# Reading a Nanobody Interface on a Lichenibacterium YCII-Related Domain

The target surface in this study is mostly greasy. Strands supply a floor of tryptophan and leucine, a helix adds an aliphatic ridge, and a loop near the chain's end brings serines, a methionine and one more tryptophan. The target is the YCII-related domain-containing protein from Lichenibacterium, and the binder is a nanobody, which reaches it mainly through three loops: CDR1, CDR2 and CDR3. Nothing here was tested at the bench; the structures, and every effect on binding, are a model's predictions.

Target sequence: MERGGWKFWCRRQERLLCYIVATDDCAEAEKGLRNHDPFAEVLDVERVPDKVFALLDMKPGQVTGWSTMSW

Starting nanobody: QVQLQESGGGTVQPGGSLKLSCSAAPELAALANAMGWFRQAPGQEREFVAGIVAFGGRTYYADSVKGRFTISRDNAMNAVYLQMNSVKAEDTAVYYCAAEVNGIGSRRPEDYDYWGQGTQVTVSS

Modelled complex:
């Protein structure tokens, strides 16, 4: 079975956030994101290849994220 | 395999202009949250020059280049550019393209995971 995931660009007030979700189905990935951070406003969604999850050492179903730190 | 490749370096007179290019492999372009330019002069530490966030294209600059240099990107070409205007002798350095995958918009070289081999820019009379 081929695996992949999704990259979500989000906003929470004045902060930009990026979440990567190791879930192949887009609807399930968004559901996982909403459970992880229910207040983030999704701005964009991108498909990411399986290689990304190996590079980030992510397990299936995992959500990981970052926010802007400085300018 | 080459993930980032700089080009466009060379010699330019003070007050002149030069445009640097950085080509990213497609998978790195998809992964990177930000792309940046750094530079290193002989005997000095690598320093941040300019960066651009993948989403929305927000740019950010070191104070020493603000108003003179412009970072931009072409998503179709997986490329990032550094337009250098009003160059000074102090801009002489090897310029490196870098990609940030474990953060968004850092100015610290240790926060960038992928690097090109560098391109020499020399500002001389």
């Amino acid at each position: 079975m081929e695996r992949g995931g999704w990259k979500f660009w989000c906003r929470r007030q004045e902060r930009l956030l990026c979440y990567i979700v190791a879930t192949d189905d887009c609807a399930e990935a968004e559901k996982g994101l909403r459970n992880h951070d229910p207040f983030a406003e999704v701005l964009d969604v991108e498909r990411v290849p399986d290689k990304v999850f190996a590079l980030l050492d992510m397990k299936p179903g995992q959500v990981t994220g970052w926010s802007t730190m400085s300018w | 395999q080459v993930q980032l490749q700089e080009s466009g370096g060379g010699t330019v007179q003070p007050g002149g202009s030069l445009k640097l290019s950085c080509s990213a492999a497609p998978e790195l372009a998809a992964l990177a949250n930000a792309m940046g330019w750094f530079r290193q002069a002989p005997g000095q530490e690598r320093e941040f020059v300019a960066g651009i966030v993948a989403f929305g294209g927000r740019t950010y600059y070191a104070d020493s280049v603000k108003g003179r240099f412009t970072i931009s990107r072409d998503n179709a070409m997986n490329a990032v550019y550094l337009q250098m205007n009003s160059v000074k002798a102090e801009d002489t350095a090897v310029y490196y393209c870098a990609a940030e995958v474990n953060g968004i918009g850092s100015r610290r070289p240790e926060d960038y995971d992928y690097w090109g081999q560098g391109t020499q820019v020399t500002v001389s009379s």

On the target, Trp9, Leu16, Leu43 and Trp66 belong to the strands, Val52, Leu55 and Leu56 to the helix, and Ser67 to Trp71 to the end loop. The starting design had no reliable predicted pose, so its contacts cannot be named. Each design below was built on the running best.

## CDR3 and CDR2 near the end loop

The first substitution was R107K, in CDR3. It kept the positive charge but changed the side chain's shape, and what Arg107 touched was unknown. The design was computed to be neutral, so the running best kept Arg107. Still without a dependable pose, the model offered no contacts to explain this; the conserved charge may be why little changed.

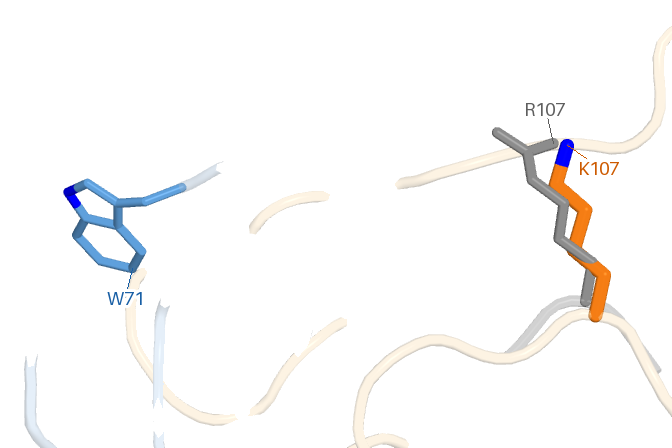
R107K in close-up near target Trp71, with the old side chain gray, the new one orange and the target blue. Only one of the repeated predictions is pictured each time, with dashes for its possible hydrogen bonds; the text follows the consensus of the predictions, so the two can differ.

Next came Y60I in CDR2, replacing an aromatic ring with a smaller aliphatic chain. The old contacts were again unknown. The design scored level with the running best, which stayed as it was. No reliable pose emerged, so the result says little about how Ile60 would meet the target.

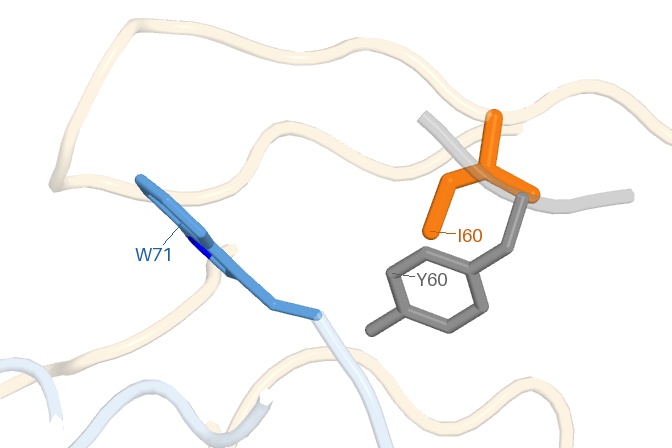
Y60I in close-up, with target Trp71 drawn.

## Three loops across the strands

One design combined L31A in CDR1, F55G in CDR2, and G103R and I104V in CDR3. Three of these trimmed greasy side chains, while the fourth added a charged one. Together they were predicted to be neutral, and none was carried forward. With no dependable pose before or after, gains and losses could have cancelled unseen.

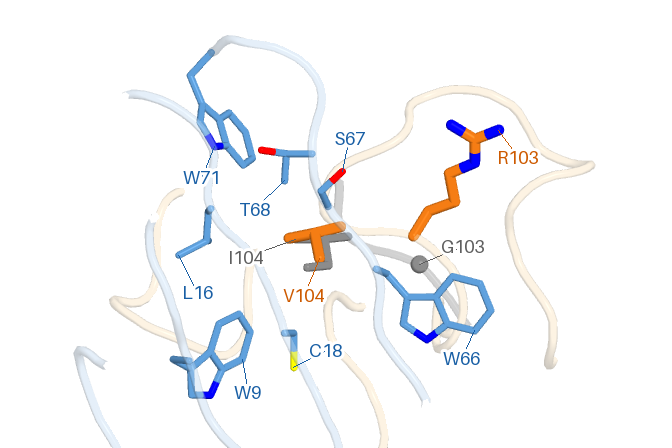
I104V and G103R in close-up, with target residues including Trp9, Leu16, Trp66 and Trp71.

F55H then exchanged the CDR2 phenylalanine for a smaller, more polar ring. This too scored about even with the running best, and Phe55 stayed. Contacts were unresolved for both residues, so the model gave no structural reason.

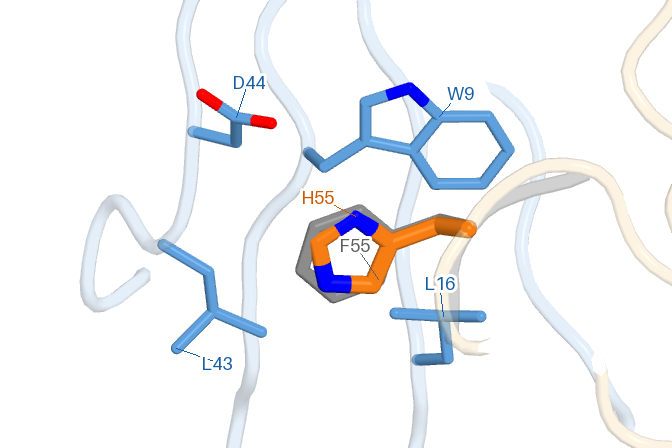
F55H in close-up, with target Trp9, Leu16, Leu43 and Asp44.

A broader design carried A30E in CDR1, F55W in CDR2, and G105Y and R107I in CDR3. It was computed to be unfavorable and was set aside. R107I removed a positive charge and A30E added a negative one, but no contacts were available to show which change mattered.

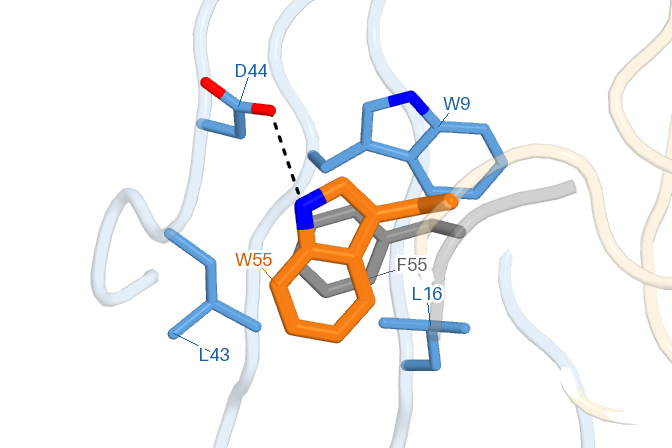
F55W in close-up, with target Trp9, Leu16, Leu43 and Asp44.

F55G was next tried alone, stripping position 55 of its side chain. The design scored below the running best, so Phe55 was retained. Losing a large hydrophobic group is a plausible cause, although the same substitution had been part of a neutral combination earlier, and no reliable pose was available to settle the matter.

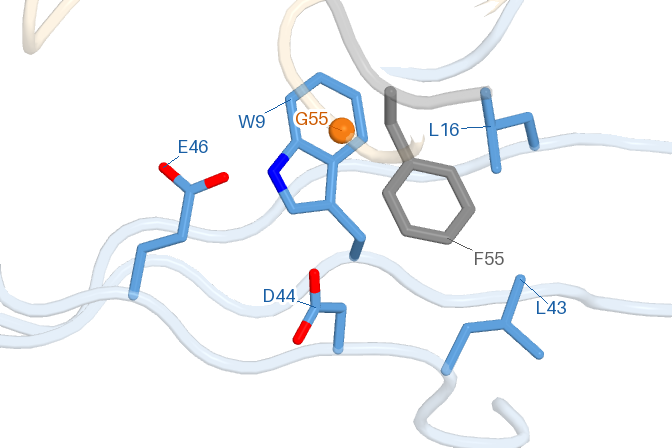
F55G in close-up, with target residues including Trp9, Leu16 and Leu43.

## CDR3 between the tryptophans and the helix

I104L changed only the branching of a greasy CDR3 side chain. Ile104 had no known contacts. The substitution was computed to be strongly favorable, and Leu104 was carried forward. A confident pose now appeared, with Leu104 resting against target Trp9, Trp66, Ser67 and Thr68. Since the two residues are equally greasy, leucine's different shape probably suited this patch better.

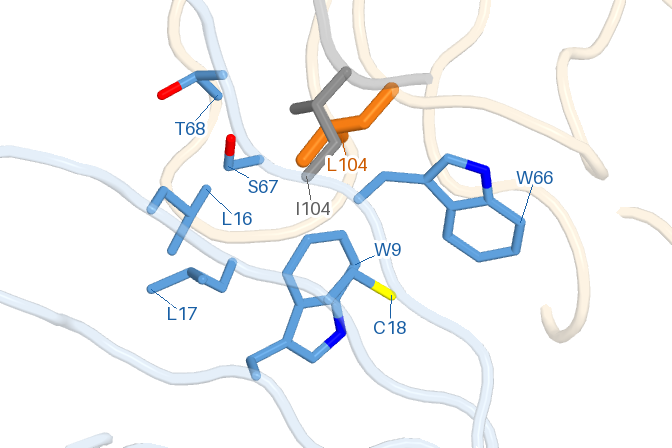
I104L in close-up, with target residues including Trp9, Leu16, Trp66 and Thr68.

Y114H altered the far end of CDR3, where Tyr114 lay against target Leu55. The design scored far below the running best, and Tyr114 was kept. The confident pose disappeared. Histidine is smaller and more polar, which likely makes it a poorer partner for a leucine.

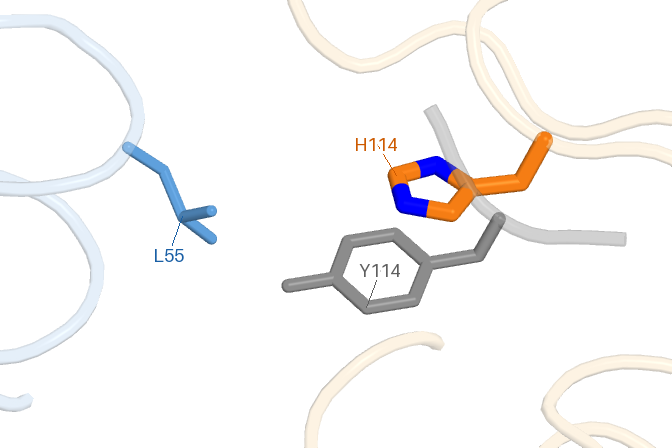
Y114H in close-up, with target Leu55.

## All three loops over sheet, helix and end loop

Four substitutions then came together: L31I in CDR1, V53L in CDR2, and E100I and N102R in CDR3. Leu31 had touched Val52 and made a backbone hydrogen bond to Lys7; Val53 had met Trp9 and Trp71; Asn102 had met Leu56; Glu100 had no steady target contact. The design scored far above the running best, and all four were carried forward.

The pose shifted. Ile31 now spanned Val52, Leu55 and Leu56, Leu53 moved to Met69, and Arg102 hydrogen-bonded to the backbone of Leu55 while lying against Trp66. Ile100 still had no steady contact. Arginine's length and polarity may have helped it reach both partners, but the four effects cannot be separated.

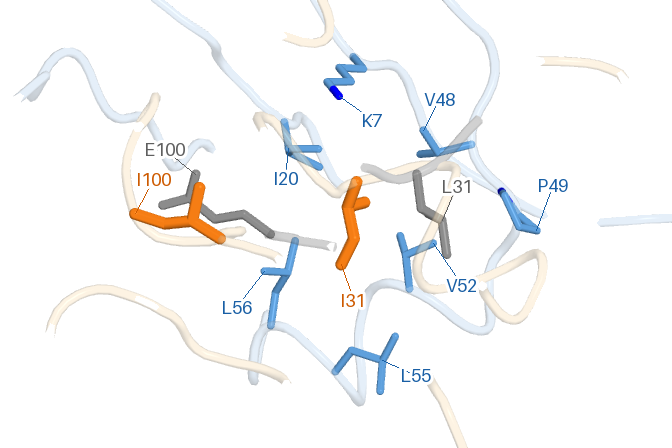
L31I and E100I in close-up, with target residues including Lys7, Val52, Leu55 and Leu56.

The next design joined Y60F in CDR2 with G103D, S106A and Y114R in CDR3. Tyr60 had rested on Trp71. Gly103 lightly met Trp66 and Thr68, Ser106 lightly met Ser70 and Trp71, and Tyr114 lightly met Leu55. The combination was predicted to be strongly unfavorable, the running best was unchanged, and no dependable pose remained. Placing charges at positions 103 and 114, beside greasy target residues, may have contributed.

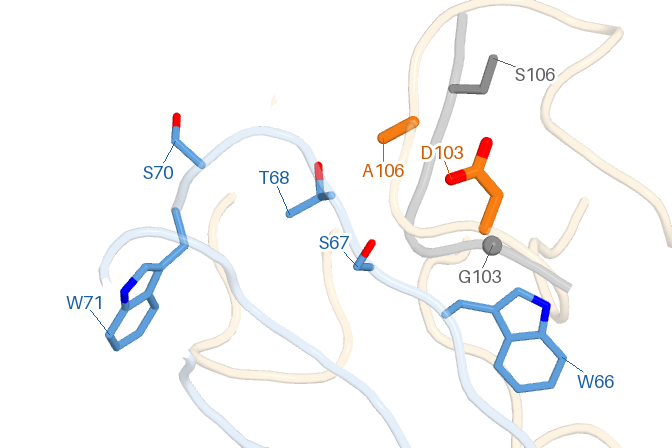
G103D and S106A in close-up, with target residues including Trp66, Thr68, Ser70 and Trp71.

Another design brought F55Y in CDR2 together with G103I, L104P and S106L in CDR3. Phe55 had been set against Trp9, Leu16 and Leu43. Leu104 had filled a patch of Trp9, Leu16, Trp66, Ser67 and Met69, with a backbone-to-backbone hydrogen bond to Thr68. Gly103 and Ser106 had made only slight contacts. This scored far below the running best, which stood, and the confident pose was lost. Proline, with its rigid ring and limited backbone hydrogen bonding, is a likely poor replacement for Leu104, though the other three changes may share the blame.

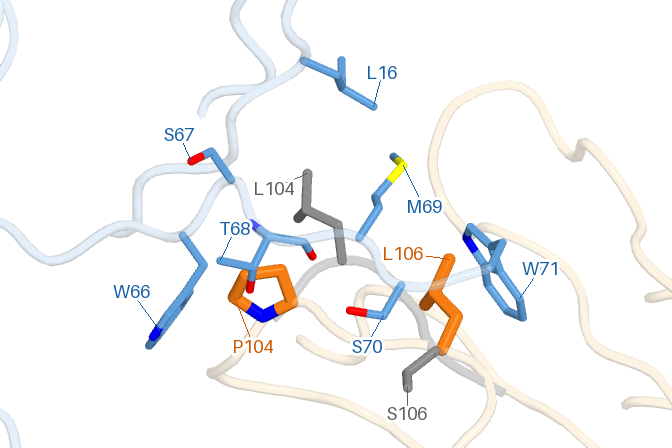
L104P and S106L laid onto the earlier design's pose, with target residues including Leu16, Trp66, Thr68 and Met69.

## CDR1 and CDR2 along helix and strands

E27D and L28G in CDR1 were paired with I52V and F55I in CDR2. Glu27 had touched Leu55, Phe55 had covered Trp9, Leu16 and Leu43, and Leu28 and Ile52 had barely met Leu55 and Trp71. The design was computed to be strongly unfavorable and was not adopted. Asp27 gained a salt bridge with Lys51, yet Ile55 lost Leu16, and Val52 and Gly28 had no steady contact. Smaller side chains at three greasy positions probably cost more than the new charge pair returned.

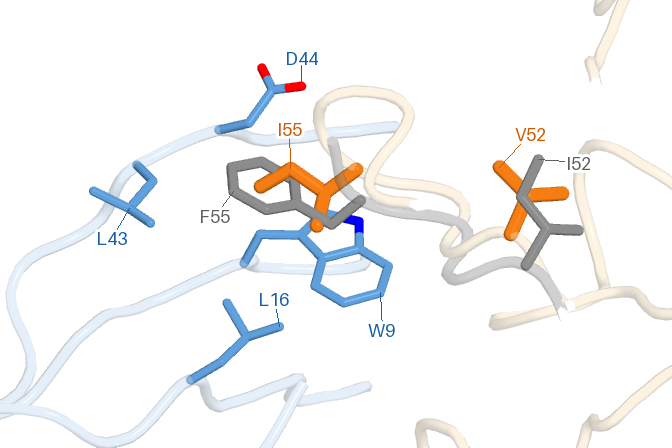
F55I and I52V in close-up, with target Trp9, Leu16, Leu43 and Asp44.

Y60K in CDR2 and S106W in CDR3 both faced the end loop, where Tyr60 had lain on Trp71 and Ser106 had lightly met Ser70 and Trp71. The pair scored far below the running best, so both original residues stayed. Lys60 hydrogen-bonded to Ser70, and Trp106 to Ser70's backbone. The added hydrogen bonds do not explain the decline; losing the aromatic contact between Tyr60 and Trp71 may be part of it.

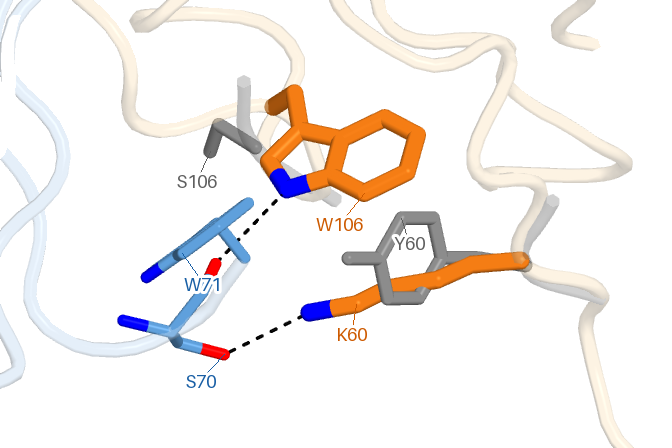
Y60K and S106W in close-up, with target Ser70 and Trp71.

A further design held E27Y, I31L and A34T in CDR1 plus F55S in CDR2. Glu27 had met Leu55, Ile31 had met Val52, Leu55 and Leu56, Ala34 had met Trp71, and Phe55 had covered Trp9, Leu16 and Leu43. Again the prediction was strongly unfavorable, and nothing was carried forward. The three CDR1 positions kept their earlier partners, and Tyr27 added Lys51. Ser55, however, retained only Trp9, so a small polar residue on this greasy patch is a reasonable suspect, though not an isolated one.

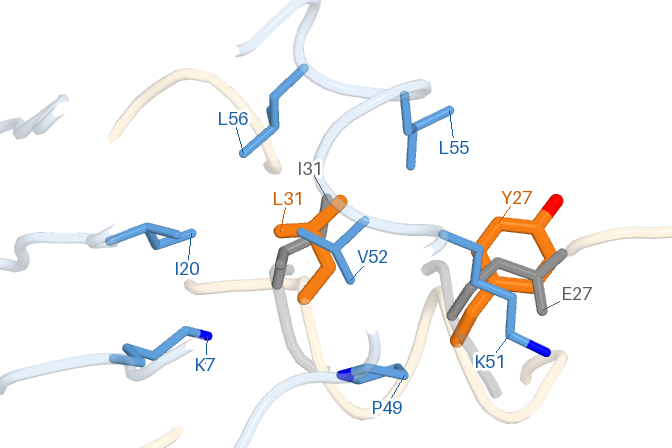
I31L and E27Y in close-up, with target residues including Lys7, Lys51, Val52 and Leu55.

A30E was tried alone in CDR1, where Ala30 had made a backbone hydrogen bond to Lys7. The design scored far below the running best, and Ala30 was kept. Glu30 lay against Pro49 and the bond to Lys7 was gone, while neighboring Ile31 lost Leu55 and Leu56. A larger, charged side chain probably fitted poorly in this tight, greasy spot.

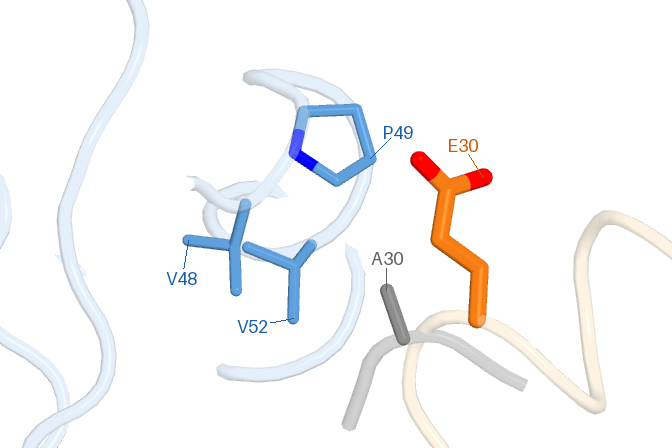
A30E in close-up, with target Val48, Pro49 and Val52.

## CDR3 and CDR2 over the tryptophan floor

A30S in CDR1 was combined with L104R in CDR3. Ala30 had its backbone bond to Lys7, and Leu104 its greasy patch and backbone link to Thr68. The pair was computed to be strongly unfavorable and was rejected. Ser30 kept the Lys7 bond and added Val48, but Arg104 lost Trp9, Leu16, Trp66 and the backbone link. A charged side chain likely suits that patch badly, although A30S was not tested separately.

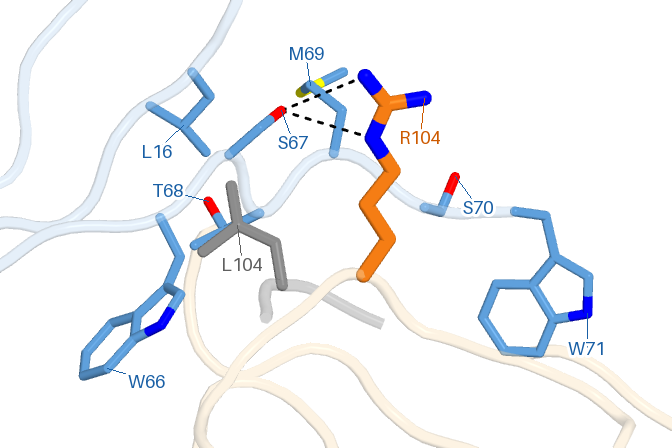
L104R in close-up, with target residues including Leu16, Trp66, Thr68 and Met69.

I52M and A54I both fell in CDR2. Ile52 had brushed Trp71, and Ala54 had brushed Trp9. The design scored above the running best, a plain rather than large gain, and both substitutions were carried forward. Met52 still only grazed Trp71, and Ile54 had no steady contact, so their own contacts do not explain the improvement. Elsewhere, Ala32 gained a backbone hydrogen bond to Lys7, and Ser106 and Asp111 gained hydrogen bonds to Ser70, perhaps an indirect benefit.

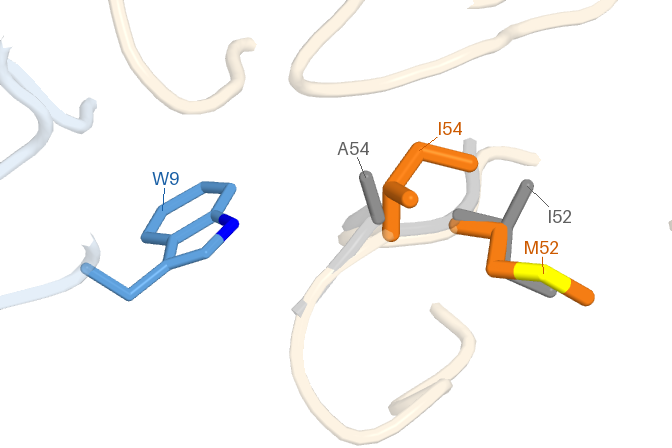
I52M and A54I in close-up, with target Trp9.

This last design was the overall best, combining I104L, L31I, V53L, E100I, N102R, I52M and A54I. It was predicted to be far better than the start, with a confident interface.

Final nanobody: QVQLQESGGGTVQPGGSLKLSCSAAPELAAIANAMGWFRQAPGQEREFVAGMLIFGGRTYYADSVKGRFTISRDNAMNAVYLQMNSVKAEDTAVYYCAAIVRGLGSRRPEDYDYWGQGTQVTVSS

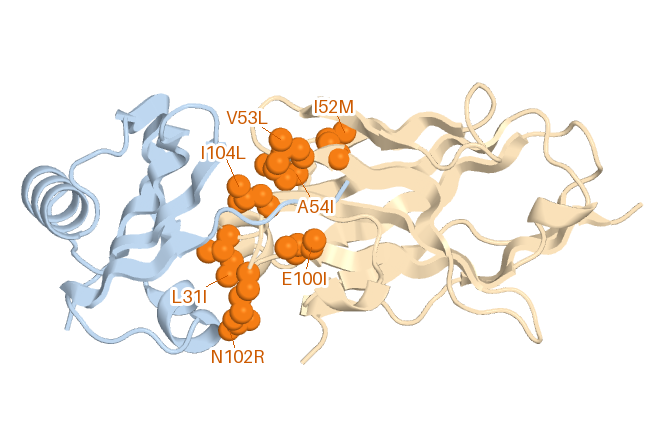
The whole final complex, with the target pale blue, the binder pale orange and the side chains that differ from the start shown as orange spheres.

## What this target wants from a binder

The predictions favor leucine at position 104, set among Trp9, Leu16, Leu17, Trp66 and Met69. Its advantage over isoleucine was isolated; arginine and proline failed only in combinations, but both fit poorly with a greasy patch and a backbone link to Thr68.

Position 55 appears to want a large hydrophobic ring over Trp9, Leu16 and Leu43. Glycine alone was unfavorable, but histidine was neutral before a pose existed, and tyrosine, tryptophan, isoleucine and serine were tested only in mixtures.

Along the helix, the final design places Ile31 on Val52, Leu55 and Leu56, and uses Arg102 to reach the backbone of Leu55 and the face of Trp66. Both arrived together, so their separate worth is unknown. Position 30 should stay small and uncharged: glutamate alone was strongly unfavorable. Nearby, Ala32 and Asn33 hydrogen-bond to Lys7. Tyr114 also merits keeping, since histidine alone was costly, even though its contact was slight in later designs.

At the end loop, Tyr60, Ala34 and Phe48 cover Trp71, while Ser106, Arg107 and Asp111 supply hydrogen bonds around Ser70 and Trp71. Lysine at 107 was neutral, but only before a pose existed.

What to avoid, then, is charge in the greasy patches, loss of bulk at position 55, and trust in any single new hydrogen bond or salt bridge: several designs gained one and still scored far lower.